User: The target is a bacterial antibiotic biosynthesis monooxygenase: MDFQDFLRHQFAHVVIGEFKPGKFETAKKLYEEAVLTYKEGFKGAYLLQEPGTDKGISVIFWENVEDMTANHSEAYQHILQQMMPLFAQPPQTTVYELVCEIQPASTED

The starting binder is a nanobody: EVQLVESGGGLVQAGGSLRLFCAASGFTIGNYAVAWLRQAPGKRREWVAYIFTDGSPYYADSVRDRFTISRDNAKNTVSLQMNSLKPEDTAIYFCAATFDPFDVTSTNRFLYDHWGQGTQVTVSS

Computed backbone of the complex, before any changes:
Amino acid sequence: MDFQDFLRHQFAHVVIGEFKPGKFETAKKLYEEAVLTYKEGFKGAYLLQEPGTDKGISVIFWENVEDMTANHSEAYQHILQQMMPLFAQPPQTTVYELVCEIQPASTED
Amino acid sequence: EVQLVESGGGLVQAGGSLRLFCAASGFTIGNYAVAWLRQAPGKRREWVAYIFTDGSPYYADSVRDRFTISRDNAKNTVSLQMNSLKPEDTAIYFCAATFDPFDVTSTNRFLYDHWGQGTQVTVSS
């Protein structure tokens, strides 16, 4: 078994948090701006909202765990600094490995 | 040479105090959110305290009221004053820096731009 085969899995940067009342839309705009700064290794971003609340989950996929810090920039940091005051309390962050990915069949509508 | 180096650890009696230092070389620590984390033998790593670039500090419940995190950007350092130490504070203490302020409560070293070697704190009863 080739060691490189173990390193081909994508990784997810996951942030779970709650914004101050009414701040989700402002945070979403900042989130979109932050994701636009990403370059190498970025595989996609998903921002989820619990309907009727200001609770959210961000999932950002990366080719390698090292890409998460390699995409840090001054622009990225400035955007996140604007977002931090919008949280009701500090968010919780962790990393997951994508261990199973199932796509719809090619004939799906 | 970019690195983050902890110092100030040692052996202390319960009820005593220690001050840990985290010194950056090769980069400006003032541009980073900085966390202190710790890991006791046989236990999972946990965050202890963190400080944002604007100097706002935050603490885990287990150390609130006893520990104080501060930064001295002129000296390129962050420090952790630990008072009223208990045997359960015994651990290797790590300093870690990140541009992403969301990552400061994570125990995953891959989320930090810089991670120190650690300094041992041992609190005897």

How does it sit on the target?

Reply: All structures and binding effects here are computed, not measured. Numbering is sequential along each chain and follows no antibody scheme.

CDR3 supplies most of the interface. Its P101 and F102 cover a hydrophobic patch around target L80 and M84, while its D100, D103 and D113 hydrogen-bond to target Y76, H13 and H72, respectively. In CDR2, Y50 and Y58 rest against target P90, and F52 meets target M84.

User: Does D113I make it a better or a worse binder?

Reply: A worse one, by prediction. D113 in CDR3 hydrogen-bonds to target H72, which an isoleucine side chain cannot do. The mutant has no reliable pose, so the cause is uncertain. The starting design remains the template, meaning the best so far.

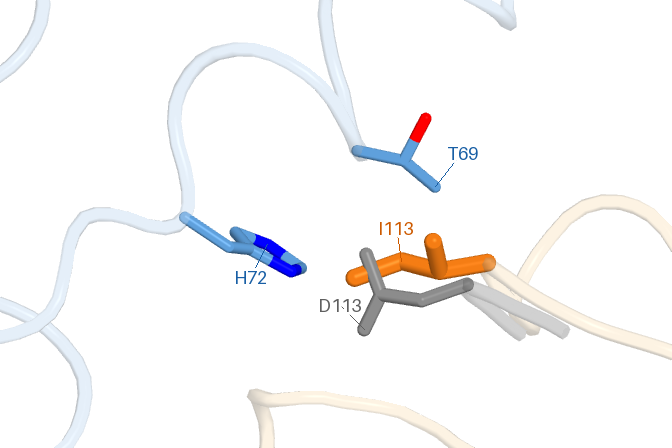
D113I near target T69 and H72, with the old side chain gray, the new one orange and target residues blue. Only one of the repeated predictions is pictured each time, with dashes for its possible hydrogen bonds; only those that persist from model to model count as bonds in the text.

User: Is it correct that D100L outperforms the template?

Reply: No, it is predicted to underperform. Binder D100 lies against target Y76 and L80 and hydrogen-bonds to the tyrosine. Leucine has a similar shape without the polar tip, so that bond may matter, though the mutant cannot be placed with confidence.

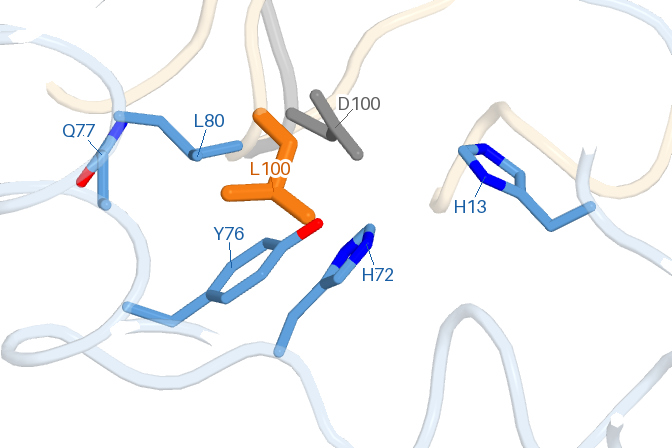
D100L overlaid on the template's pose, near target H72, Y76 and L80.

User: Is T98I an improvement or a regression?

Reply: Neither; predicted binding is on par. T98 in CDR3 only grazes target H72, and isoleucine finds no lasting contact. Binder D113 also loses its hydrogen bond to H72, which suggests that this bond alone does not explain the D113I result. The template keeps T98.

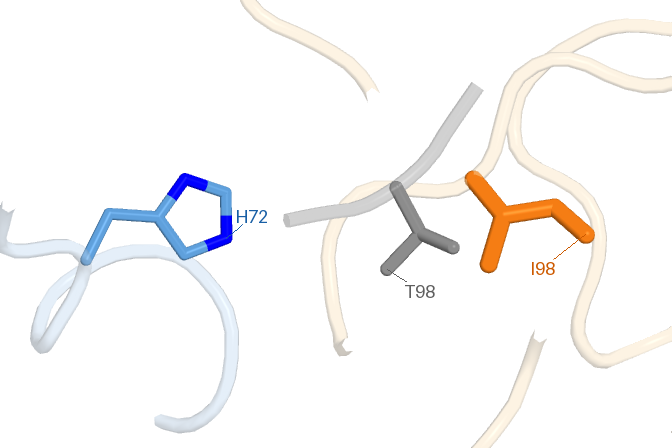
T98I beside target H72.

User: Summarise what Y58L does to binding.

Reply: It reduces predicted binding. The ring of Y58 in CDR2 rests on target P90, and aromatic faces generally pair well with proline. Leucine may be a poor replacement for that flat surface, although its own placement is unresolved.

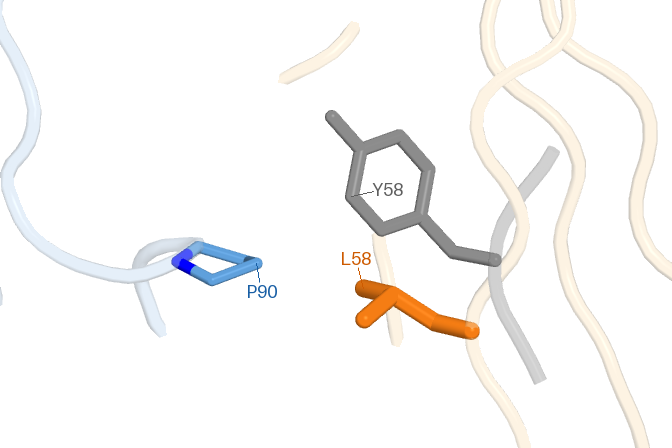
Y58L beside target P90.

User: Is the binder better or worse with D113Y?

Reply: It is predicted to be worse. A bulky ring replaces the aspartate that bonds to target H72, and no dependable pose emerges. Since isoleucine also falls short, small size or negative charge may suit this binder position.

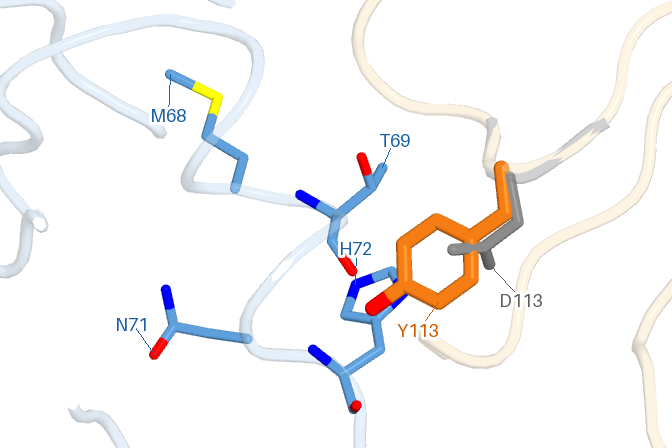
D113Y overlaid on the template's pose, near target M68, T69, N71 and H72.

User: Does D103Y outperform the template?

Reply: No, its computed binding is weaker. D103 in CDR3 hydrogen-bonds to H13 on a target strand. Tyrosine is neutral and much larger, so it may not fit that pairing, but its contacts cannot be established.

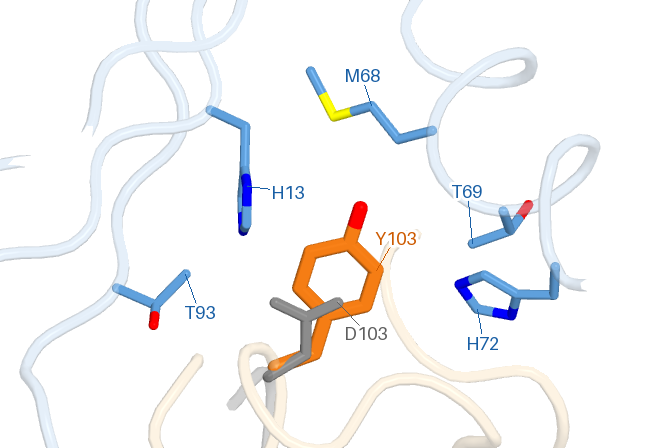
D103Y near target H13, M68, H72 and T93.

User: And D103E, improvement or regression?

Reply: A predicted regression, again without a trustworthy pose. Glutamate keeps the charge but adds a methylene. Taken with D103Y, this suggests that the bond to target H13 depends on aspartate's short reach, and that charge alone is not enough.

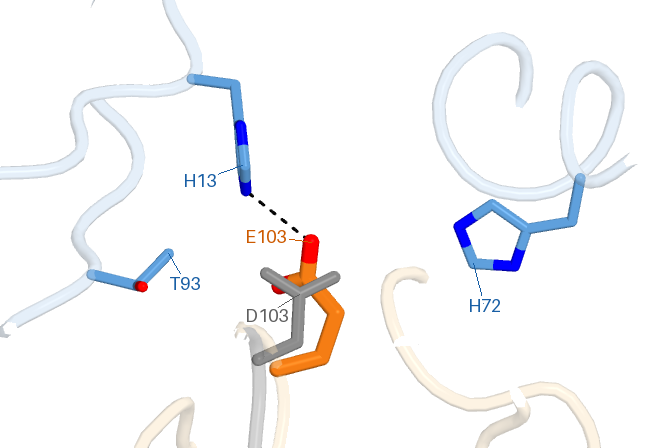
D103E near target H13, H72 and T93.

User: What is the binding consequence of F102L?

Reply: Enhanced binding is predicted, and this mutant becomes the template. F102 in CDR3 nestles among target V15, L80, M83, M84 and F87. Leucine gives up M83 but keeps the others, along with the backbone hydrogen bond to target T93. Binder F99 also gains contact with target S73 and E74. A smaller hydrophobic side chain may let the loop settle more comfortably.

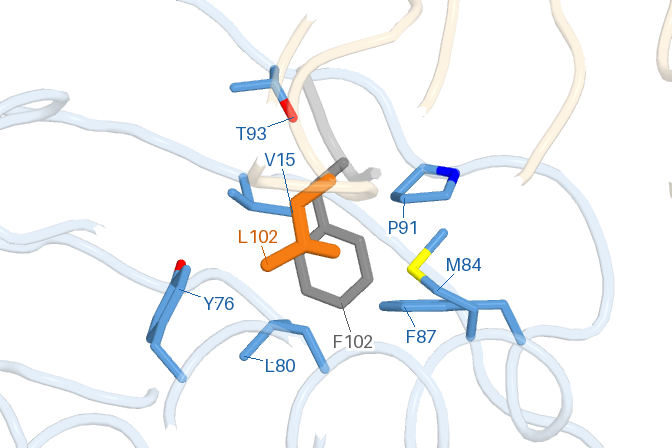
F102L among target V15, L80, M84, F87 and T93.

User: Does F52L+F99L give a better or a worse binder?

Reply: A better one, as modelled, and both substitutions join the template. In CDR2, L52 meets target M84 as phenylalanine does. In CDR3, L99 still touches target H72 and Q77 but loses S73, E74 and a backbone hydrogen bond to Q77. These contacts do not explain the gain, and neither substitution can be credited alone.

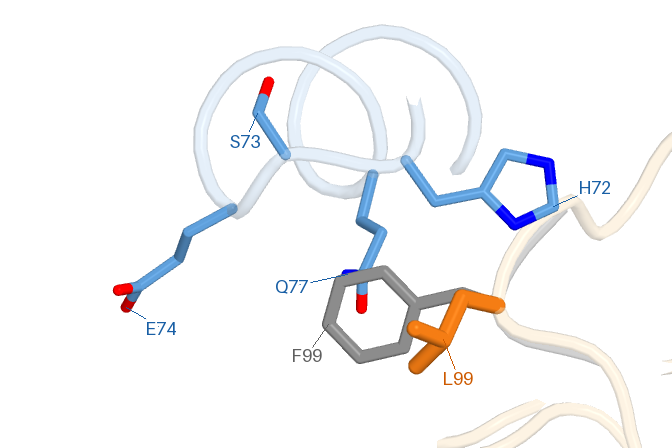
F99L near target H72, S73, E74 and Q77.

User: Would T98D+S106N outperform this template?

Reply: No, it is predicted to fall far below it. In the template's CDR3, T98 skims target H72 and S106 lies against target T93. The mutant has no reliable pose. The added charge or the larger amide could disturb the loop, but their effects cannot be separated.

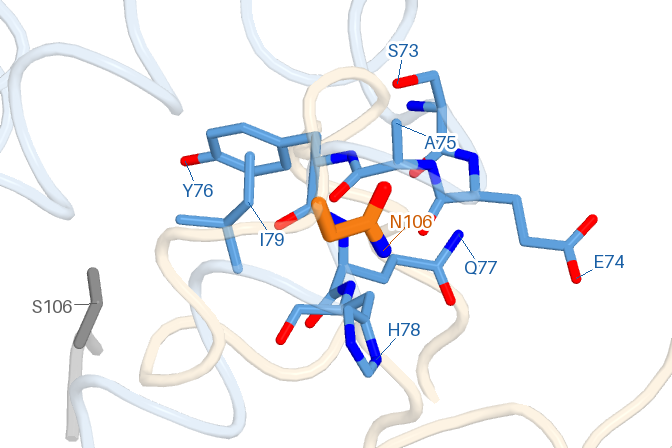
S106N overlaid on the template's pose, with target residues S73 through I79.

User: Is T53S a step forward or back?

Reply: Neither; modelled binding is comparable. Threonine and serine at this CDR2 position both hydrogen-bond to target Q81. They share a hydroxyl, so threonine's extra methyl appears dispensable. The template retains T53.

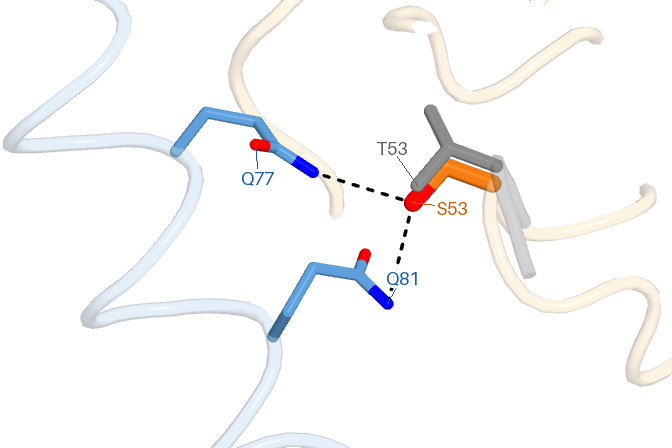
T53S near target Q77 and Q81.

User: Sum up the effect of P101K+L102Y.

Reply: Predicted binding is greatly reduced. Binder P101 and L102 both cover target L80 and M84, and L102 also reaches V15 and F87. Lysine brings charge to this oily patch and removes proline's backbone constraint, while tyrosine adds bulk and a hydroxyl. Either could be responsible, and there is no dependable pose to consult.

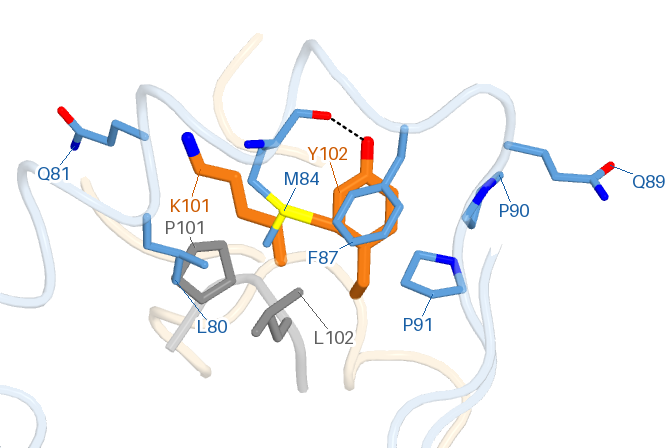
P101K+L102Y near target L80, M84, F87 and P90.

User: Is P101W better or worse?

Reply: Far worse, by prediction. Tryptophan keeps proline's contacts with target L80 and M84 and adds F87, while binder D100 and D103 gain packing against target L80 and H13, respectively. However, binder L102 loses target M84, and framework W47 loses target P90. Compact, rigid proline may hold the loop in a shape that the extra contacts cannot make up for.

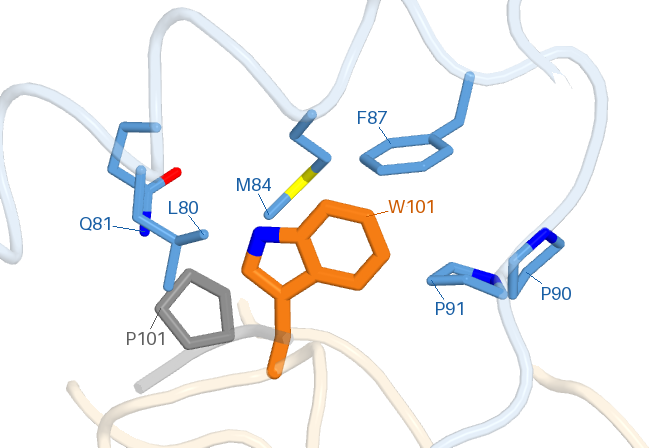
P101W near target L80, M84, F87 and P90.

User: Is it fair to say L99S beats the template?

Reply: No, predicted performance is level. Serine keeps leucine's contacts with target H72 and Q77 and adds a hydrogen bond to H72. In these polar surroundings, that bond may offset the loss of hydrophobic surface. L99 stays in the template.

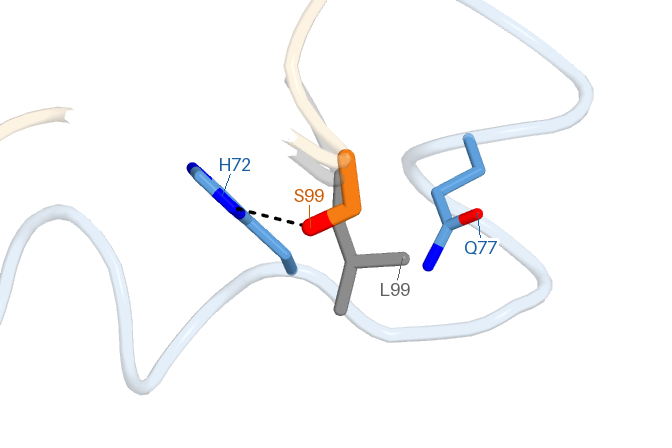
L99S beside target H72 and Q77.

User: Is N108Q an improvement or a regression?

Reply: A predicted improvement, and it is carried into the template. N108 in CDR3 only brushes target T94 and V95. Glutamine lies against V95 and hydrogen-bonds to its backbone, so the extra methylene seems to bring the amide within reach of this strand.

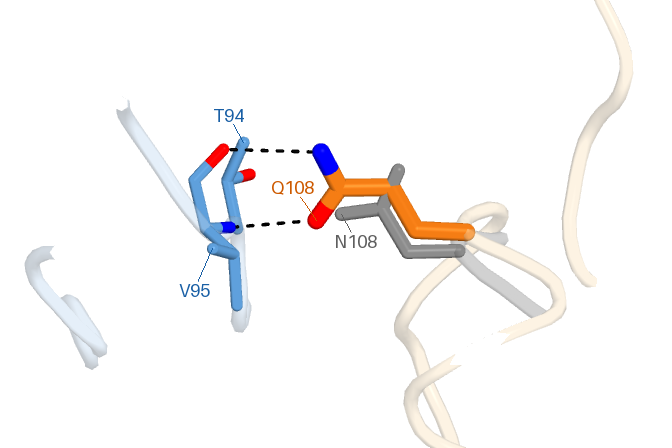
N108Q beside target T94 and V95.

User: How does L102N+D103V affect binding?

Reply: It is expected to weaken binding greatly. Asparagine puts a polar amide where binder L102 meets the target's hydrophobic patch, and valine cannot reproduce the hydrogen bond from binder D103 to target H13. Both are plausible costs, but the pose is uncertain and neither is isolated.

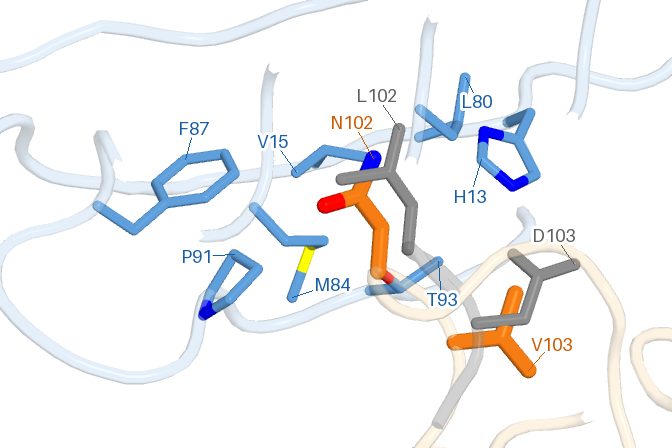
L102N+D103V near target H13, V15, L80, M84 and F87.

User: On the current template, does Y58L make a better or a worse binder?

Reply: A far worse one, as computed. Leucine still touches target P90, as tyrosine does, but binder W47 and Y50 lose that proline and binder L52 loses target M84. Binder D113 gains packing and a hydrogen bond with target H72, without making up the difference. Since Y58L also hurts the starting design, the tyrosine may help seat this whole side of the nanobody.

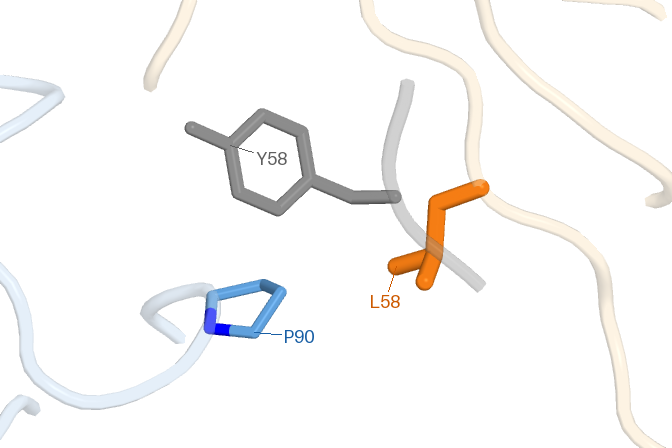
Y58L in the current template, beside target P90.

User: Which design is best overall?

Reply: The mutant with F52L+F99L+F102L+N108Q, which has a confidently modelled interface and is predicted to bind far better than the start. Its sequence is: EVQLVESGGGLVQAGGSLRLFCAASGFTIGNYAVAWLRQAPGKRREWVAYILTDGSPYYADSVRDRFTISRDNAKNTVSLQMNSLKPEDTAIYFCAATLDPLDVTSTQRFLYDHWGQGTQVTVSS

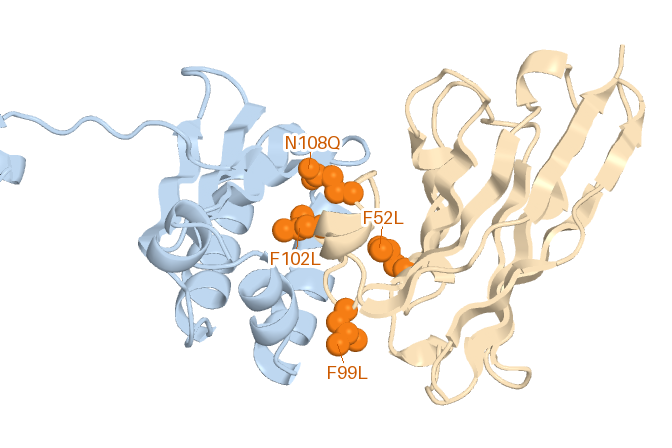
The whole final complex, with the target pale blue, the binder pale orange and the side chains that differ from the start as orange spheres.

User: What does this target want from a binder?

Reply: The predictions favor compact nonpolar side chains on the patch formed by target V15, L80, M84 and F87: proline at binder position 101 and leucine at 102. At target P90 they favor an aromatic group of binder W47, Y50 and Y58, though only Y58 is varied here.

Around these patches, polar side chains seem to need a suitable length. The favored ones are aspartate at binder positions 100 and 103, for target Y76 and H13, and glutamine at 108, for the backbone of target V95. Binder D113 is also preferred, although its bond to target H72 comes and goes. Leucines at binder positions 52 and 99 are favored as a pair, and positions 53 and 99 each tolerate serine.

The predictions argue against tryptophan at binder position 101, leucine at 58, and larger or hydrophobic replacements for those aspartates. They also strongly disfavor T98D+S106N, P101K+L102Y and L102N+D103V, each judged only as a pair.